The target was baculoviral IAP repeat-containing protein 5 isoform X1 from Orussus abietinus.

Target sequence: MSDSEINAILNVFCSQIENTFWKGGRLETYDHWPFKSSTNGCNPELMASAGFVAIGGEEEPDLVECFICLKQLDGWEANDNPWFEHHKHMPTCPFIALNKQNELTWTIEDFLHLLRDYYANRLARDMNQMLQKVKEKTCSLSKEIPKLYKNLPVET

Starting binder, a nanobody numbered sequentially along its chain: QVQLQESGGGLVQAGGSLRLSCAASGNTSGINWMGWYRQAPGKERELVASITSDGTALYADSVKGRFTISRDNAKNTVYLQMNSLKPEDTAVYYCAANVPYDDTEITRPSSGLDYWGQGTQVTVSS

Predicted structure:
């Protein structure tokens, strides 16, 4: 595969990345976050640096999700350390395994490994949600089968 | 179903070293995270160091450069090598382990860990 072909593939995948792939984009999601003091252990800068996106809005202001592993956490306290909590609660996360919170230090190999897992995990989540909706529709159809039996002629 | 047994605590002079061990027994499959906590008198329990099954280690700032966590997966044992000990390191040290549940579950940072040891005392005299 030529360098030109590699760059074309990267352009396609990079154009589809959400802003929350980057720390700066994740930081923008913390408008409703309850612990905004710079002395809080879980302040927005440290939360974003740990890979977390605030996803709960006003209704669930401390609900977060990792941009790679999609692990969700809530119930934060002011002195929690978000990197330690990420490591503890999702130790298999590729972002944890990379252990480079400063994205300016990433190599191209580091970026490609994370990008692979970013897409793989989102695809898996989307496919599981689609499968669940198919199961719900199949269940609804199975409730119609007894009605068909009621309409069939009964042999004596 | 998992039991954690700490050993290696004791009394040591400031500047000295100790090595703590935590052996896991029972149904240890699925344990992907192990860590050491400590609790000094009158203080809250704090995480000291933790390690994943693939060997990624994290340390509290207060122990970086002095403590090293390691893991022997064949023995289901984690070790905490504590060098350049200070009187401030005096505490009961607890081993802990976690088994992650379904990744669709929302988890609280304050959630209890799945398994805890009974603790081992470390005392550093000046």
């Amino acid at each position: 595969m030529s360098d030109s072909e590699i760059n074309a593939i990267l352009n396609v995948f990079c154009s589809q990345i959400e802003n929350t792939f980057w720390k700066g984009g994740r930081l923008e999601t913390y408008d409703h976050w309850p612990f905004k003091s710079s002395t809080n252990g879980c302040n927005p800068e440290l939360m974003a640096s740990a890979g977390f996106v605030a996803i709960g809005g006003e209704e669930e202001p401390d609900l977060v999700e990792c941009f790679i592993c999609l692990k969700q956490l809530d119930g934060w306290e002011a002195n929690d350390n978000p990197w330690f909590e990420h490591h503890k609660h999702m130790p298999t996360c590729p972002f944890i395994a990379l252990n480079k919170q400063n994205e300016l230090t990433w190599t191209i190999e580091d970026f490609l490994h994370l990008l692979r897992d970013y897409y793989a995990n989102r695809l898996a989540r989307d496919m599981n949600q689609m499968l669940q909706k198919v199961k719900e529709k199949t269940c609804s159809l199975s409730k119609e089968i007894p009605k068909l039996y009621k309409n069939l002629p009964v042999e004596t | 179903q998992v039991q954690l047994q700490e050993s290696g605590g004791g009394l040591v002079q400031a500047g000295g070293s100790l090595r703590l061990s935590c052996a896991a027994s029972g149904n240890t499959s699925g344990i992907n995270w192990m860590g050491w906590y400590r609790q000094a008198p009158g203080k809250e329990r704090e995480l000291v160091a933790s390690i994943t099954s693939d060997g990624t280690a994290l340390y509290a700032d207060s122990v970086k450069g002095r403590f090293t966590i390691s893991r022997d997966n064949a023995k289901n044992t984690v070790y905490l090598q504590m060098n350049s000990l200070k009187p401030e390191d005096t505490a009961v040290y607890y081993c802990a382990a976690n088994v992650p549940y379904d990744d669709t579950e929302i988890t609280r940072p304050s959630s209890g860990l799945d398994y805890w040891g009974q603790g081992t005392q470390v005392t550093v005299s000046s």

Binding was never measured; all structures and outcomes here were computed predictions.

Given threonine 107 to glutamate and proline 109 to alanine, both in CDR3, the binder was predicted to bind worse than the starting design. Glu107 kept the backbone hydrogen bonds to target Gln72 and Asp74 and formed a salt bridge with Lys71. Pro109 had rested against target Leu73, Trp76, Asp80 and Glu85, with a backbone hydrogen bond to Lys88. The smaller alanine retained only Trp76 from that group, its backbone bonded to Asp74 and His89 instead, and the binder shifted on the target. Neither mutation could be blamed alone, and the starting design remained the current lead.

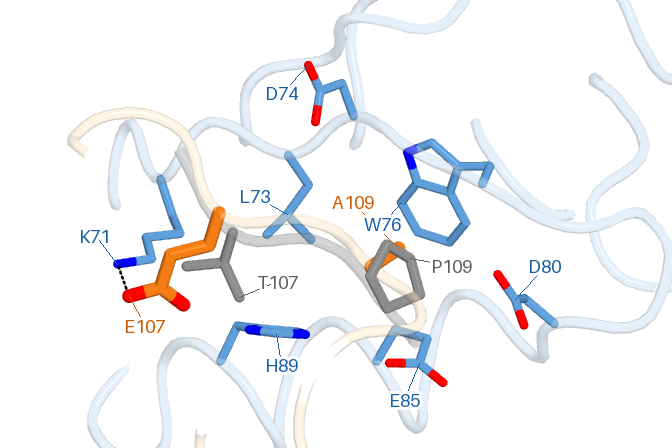
Threonine 107 to glutamate and proline 109 to alanine near target Lys71 and Trp76, with old side chains gray, new ones orange and target residues blue. Each close-up shows one of several predicted models, with close polar atoms joined by dashes; the text follows the consensus of the predictions, so the two can differ.

Threonine 107 to aspartate, made alone, disfavored binding in the prediction. Asp107 preserved the backbone pairing with target Gln72 and Asp74 and replaced a hydrogen bond to Lys71 with a salt bridge. These contacts did not explain the setback, although a charge pair does not always repay the cost of stripping water from a carboxylate.

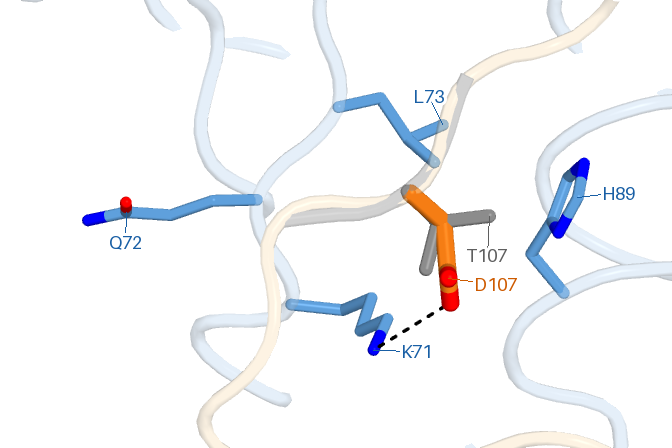
Threonine 107 to aspartate beside target Lys71, Gln72 and His89.

Upon mutation of asparagine 32 to histidine in CDR1 and leucine 58 to phenylalanine in CDR2, the complex was predicted to form far less readily. Asn32 had touched target Pro91 and Thr92, while Leu58 had lain against Trp83, Phe84 and His87 on a target helix. The larger rings may have crowded these surfaces, but the mutant could not be placed reliably, so the cause stayed uncertain.

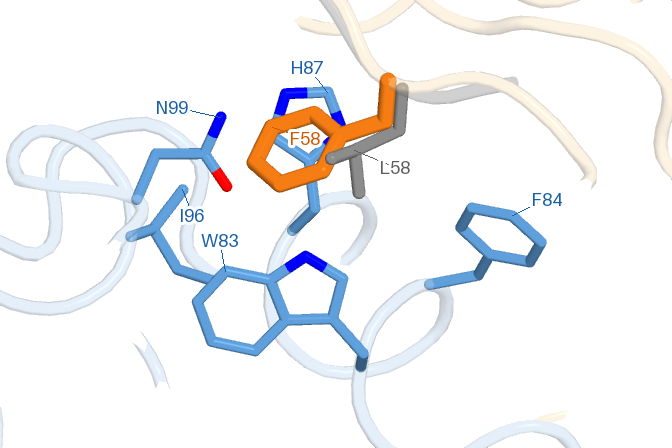
Leucine 58 to phenylalanine beside target Trp83, Phe84 and His87.

After mutation of aspartate 54 to leucine in CDR2 and isoleucine 106 to tyrosine in CDR3, the binder was expected to bind more loosely. Leu54 traded a faint contact with target Ala97 for packing against Thr92. Ile106 had nestled among target Leu63, Gln72, Leu73 and Asp74, whereas tyrosine reached only Gln72, and the neighboring binder Glu105 lost its backbone bond to target Lys71. This suggested that a branched aliphatic side chain fitted the site better than a long aromatic one, though neither mutation was tested alone.

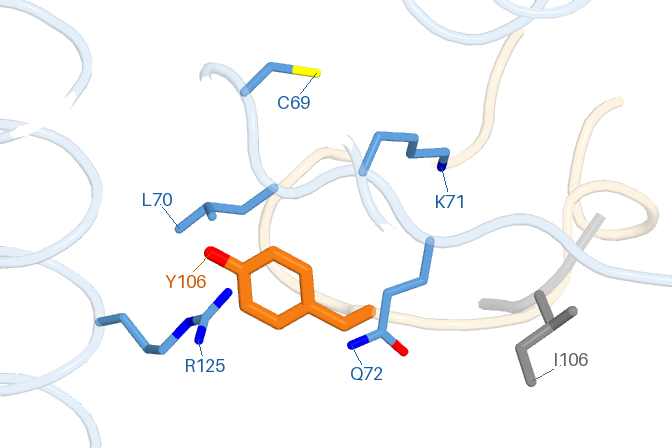
Isoleucine 106 to tyrosine near target Lys71 and Gln72, with the old binder superimposed on the new pose.

With serine 50 to aspartate and threonine 56 to glycine in CDR2, the binder was predicted to bind the target worse. Asp50 still hydrogen-bonded to target His87 and added packing against it and Phe84. Gly56, having no side chain, gave up target Ile96 and Asn99, and the bonds to His87 from this position's backbone and from binder Trp33 also disappeared. Either those losses or a charge placed beside an aromatic surface could have been responsible.

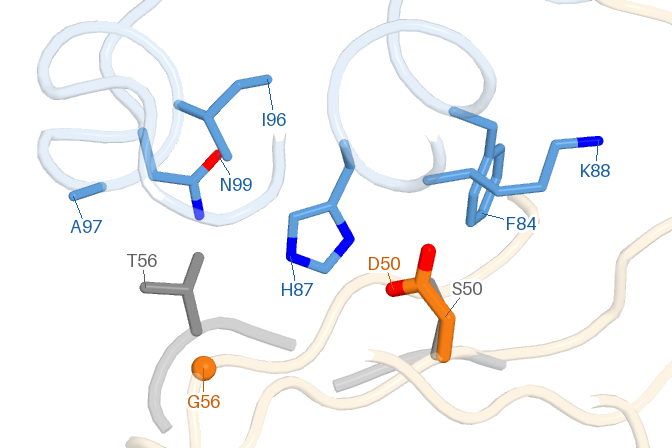
Serine 50 to aspartate and threonine 56 to glycine near target Phe84, His87 and Ile96.

Threonine 107 to glutamate with leucine 113 to isoleucine, both in CDR3, had a roughly neutral influence on predicted binding. Glu107 kept its backbone pairing and made a salt bridge to target Lys71 and a hydrogen bond to His89. Ile113 only grazed target Lys88, where leucine had packed, and binder Asn98 lost its bond to that lysine. Gains and losses may have cancelled, and the mutant was not kept.

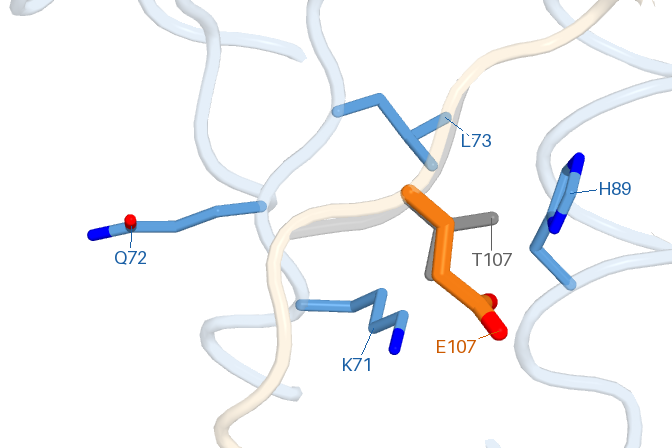
Threonine 107 to glutamate beside target Lys71, Gln72 and His89.

Upon mutation of aspartate 103 to valine in CDR3, the complex was predicted to form more readily. The aspartate had scarcely reached target Lys71, but valine settled against Leu70, Lys71 and Met90. Nearby, binder Asp102 gained a backbone hydrogen bond to target Lys71, and binder Thr107 gained a hydrogen bond to target His89. Leucine, methionine and the hydrocarbon stem of lysine offer a greasy surface, which probably suited valine better than a carboxylate. This mutant became the current lead.

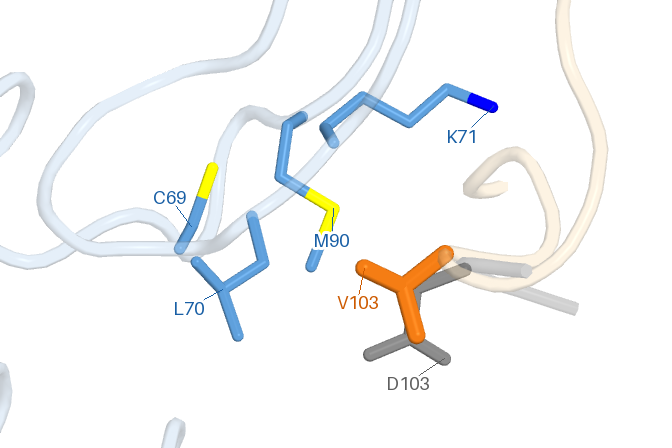
Aspartate 103 to valine beside target Leu70, Lys71 and Met90.

After mutation of proline 109 to leucine, the binder was expected to bind more loosely than the current lead. Leu109 kept target Trp76 and Glu85, added Leu73 and His89, and paired its backbone with Asp74. However, it lost the Asp80 contact and the backbone bond to Lys88, just as alanine had, while binder Thr107 and Arg108 lost their bonds to target His89. Proline's rigid ring probably held the loop in a shape that extra packing could not replace.

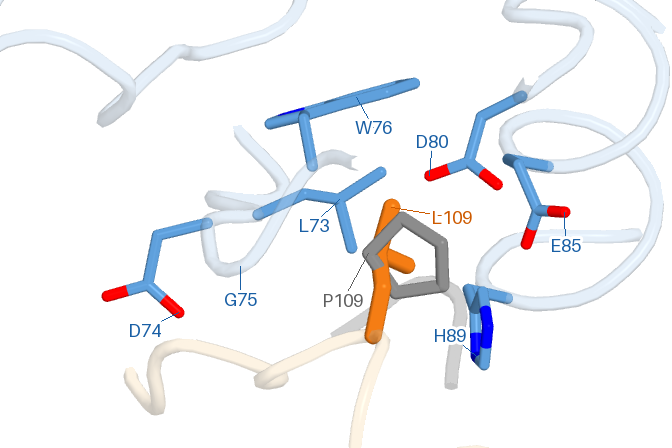
Proline 109 to leucine among target Leu73, Trp76, Asp80 and Glu85.

Given threonine 52 to serine in CDR2, plus threonine 104 to tyrosine and glutamate 105 to valine in CDR3, the binder was predicted to bind better. Ser52 stayed against target His87 and Pro91 and added a hydrogen bond to His87, although binder Trp33 lost its own. Thr104 had made no lasting contact, whereas the longer tyrosine reached a target helix, lying against Arg125 and hydrogen-bonding to Asn128. Val105 simply preserved the backbone bond to target Lys71. The credit could not be divided, and all three mutations joined Val103 in the current lead.

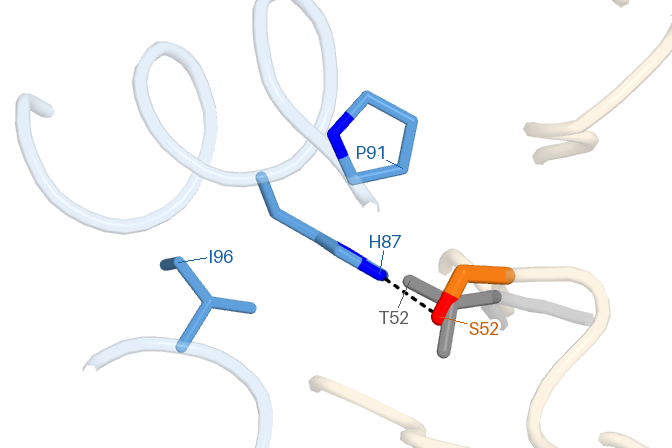
Threonine 52 to serine beside target His87, Pro91 and Ile96.

Asparagine 98 to aspartate, tyrosine 104 to arginine and arginine 108 to aspartate, all in CDR3, strongly disfavored predicted binding. Asn98 had bonded to the backbone of target Lys88, Tyr104 had leaned on target Arg125, and Arg108 had contacted target Gly75 and His89. No dependable arrangement emerged for the mutant. Repulsion between Arg104 and target Arg125 was plausible, but with three charges altered at once it remained a guess.

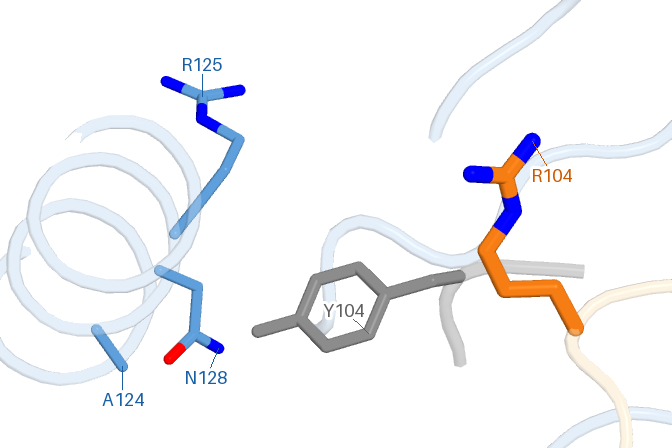
Tyrosine 104 to arginine near target Arg125 and Asn128, with the mutant overlaid on the earlier design's pose.

Upon mutation of serine 110 to arginine in CDR3, the complex was predicted to form about as readily as before. Serine had lacked a stable partner, while arginine made salt bridges with Glu77 and Asp80 in a target loop. The cost of desolvating and ordering a flexible side chain may have offset the attraction. The current lead was unchanged.

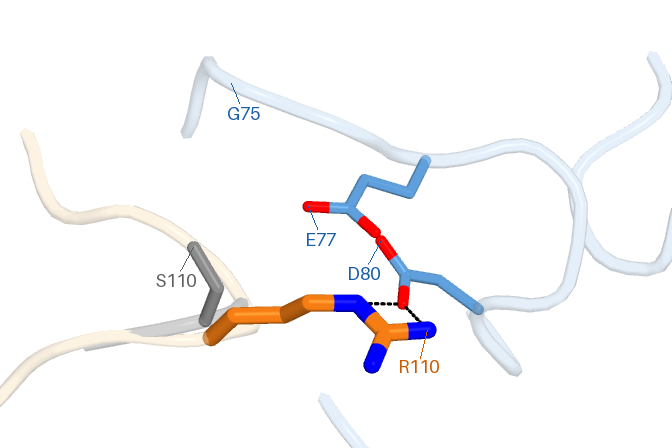
Serine 110 to arginine beside target Glu77 and Asp80.

After mutation of threonine 56 to isoleucine, asparagine 98 to arginine and proline 109 to leucine, the binder was expected to hold the target less tightly. Ile56 touched target Ala97 instead of Ile96 and made a backbone bond to His87, while binder Ser52 lost its hold on that histidine. Arg98 lay against target Lys88 and His89 without asparagine's hydrogen bond. Leu109 again gave up target Asp80 and Lys88, and its earlier result made it the likeliest cause.

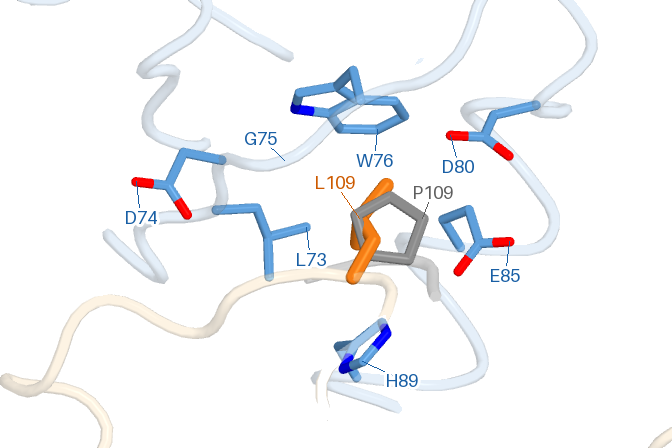
Proline 109 to leucine near target Gly75, Trp76, Asp80 and His89.

With tyrosine 101 to tryptophan, threonine 107 to proline and serine 110 to threonine in CDR3, the binder was predicted to bind far worse. Tyr101 had only brushed target Lys71 and His89, and Ser110 had no regular partner, but Thr107 had paired its backbone with target Gln72 and Asp74. Proline lacks the amide hydrogen that such pairing uses, making it the natural suspect. It was not tested alone, however, and the mutant's placement was too uncertain to reveal new contacts.

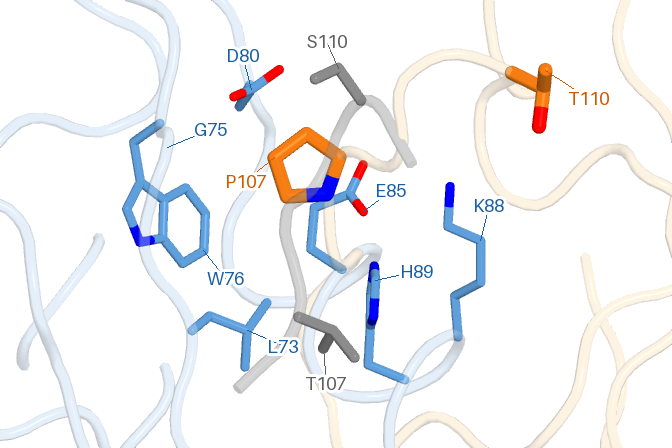
Threonine 107 to proline and serine 110 to threonine near target Leu73, Trp76 and His89, with the mutant overlaid on the earlier design's pose.

Asparagine 98 to arginine together with proline 109 to leucine disfavored binding in the model. This time Arg98 kept the hydrogen bond to the backbone of target Lys88 and added one to His89. Leu109 once more lost target Asp80 and Lys88, while binder Ile106 left target Leu73 and binder Thr107 lost its bond to target His89. The disturbance thus seemed to spread along the loop.

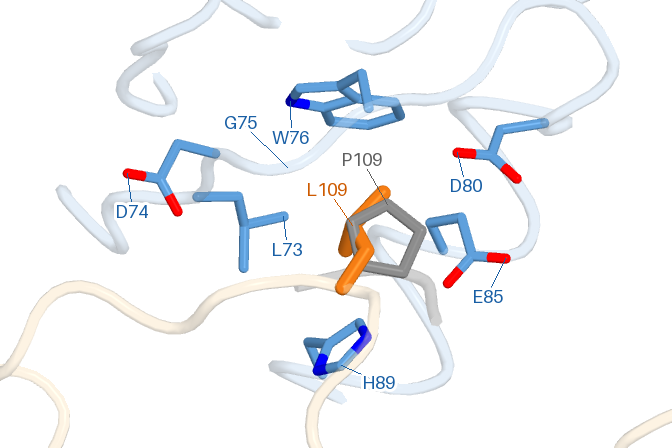
Proline 109 to leucine near target Leu73, Asp74, Trp76 and His89.

Upon mutation of asparagine 98 to arginine alone, the complex was predicted to form about as readily as with the current lead. Arg98 retained the bond to target Lys88, packed against Lys88 and His89, and hydrogen-bonded to His89, all without evident benefit. It was not kept, but its neutrality pointed to Leu109 as the liability in the preceding pair.

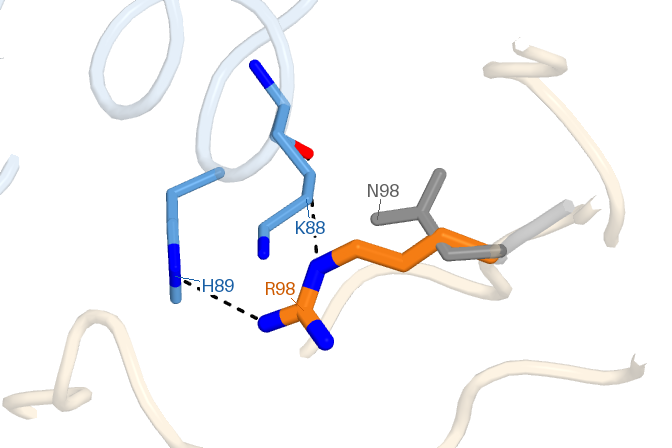
Asparagine 98 to arginine beside target Lys88 and His89.

After mutation of serine 110 to arginine and serine 111 to aspartate in CDR3, the binder was expected to bind tighter. Neither serine had engaged the target consistently. Arg110 again bridged to target Glu77 and Asp80, and Asp111 made a backbone hydrogen bond to target Lys88. Because Arg110 alone had been neutral, the gain appeared to require Asp111, either by itself or in cooperation with the arginine. Both mutations were kept.

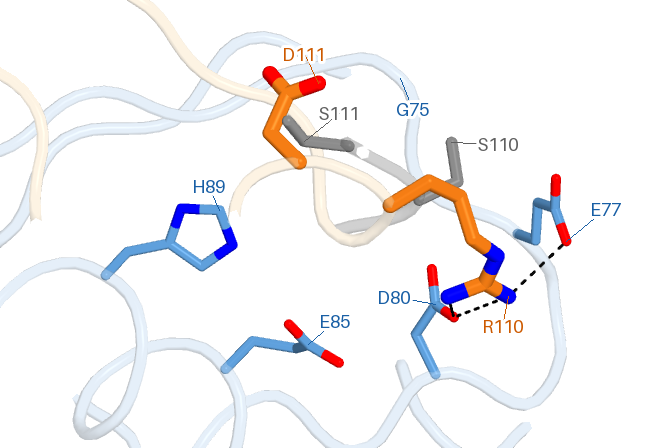
Serine 110 to arginine and serine 111 to aspartate near target Glu77, Asp80 and Glu85.

This mutant was the best design overall and was predicted to bind far better than the starting nanobody. It carried Ser52, Val103, Tyr104, Val105, Arg110 and Asp111.

Final sequence: QVQLQESGGGLVQAGGSLRLSCAASGNTSGINWMGWYRQAPGKERELVASISSDGTALYADSVKGRFTISRDNAKNTVYLQMNSLKPEDTAVYYCAANVPYDVYVITRPRDGLDYWGQGTQVTVSS

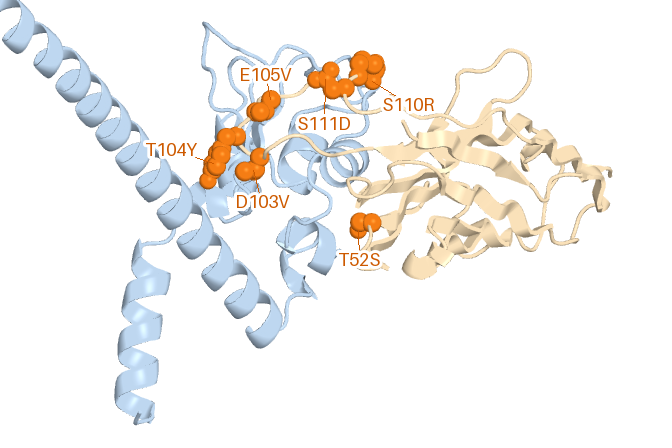
The whole final complex, with the target pale blue, the binder pale orange and side chains that differ from the start as orange spheres.

The predictions favored a binder whose CDR3 paired its backbone with target Gln72 and Asp74, with a branched aliphatic residue at 106, threonine at 107 and proline at 109. Around that core, they favored a small hydrophobic side chain at 103, against target Lys71 and Met90. Tyr104, reaching target Arg125 and Asn128, was favored in company with Ser52 and Val105, as was Arg110, facing target Glu77 and Asp80, in company with Asp111. Binder Trp33, Leu47, Ser50, Ser52, Thr56 and Leu58 covered a second surface, offering hydrophobic packing around target Phe84 and Pro91 and small hydroxyl groups to His87.

The predictions disfavored replacing binder Pro109 or putting aspartate at 107. On the weaker evidence of combined mutations, they also argued against proline at 107, rings at 32, 58 and 106, aspartate at 50 with glycine at 56, and simultaneous charge changes at 98, 104 and 108. Added salt bridges alone brought no predicted gain; the favored mutants extended the interface while leaving the existing backbone hydrogen bonds of CDR3 intact.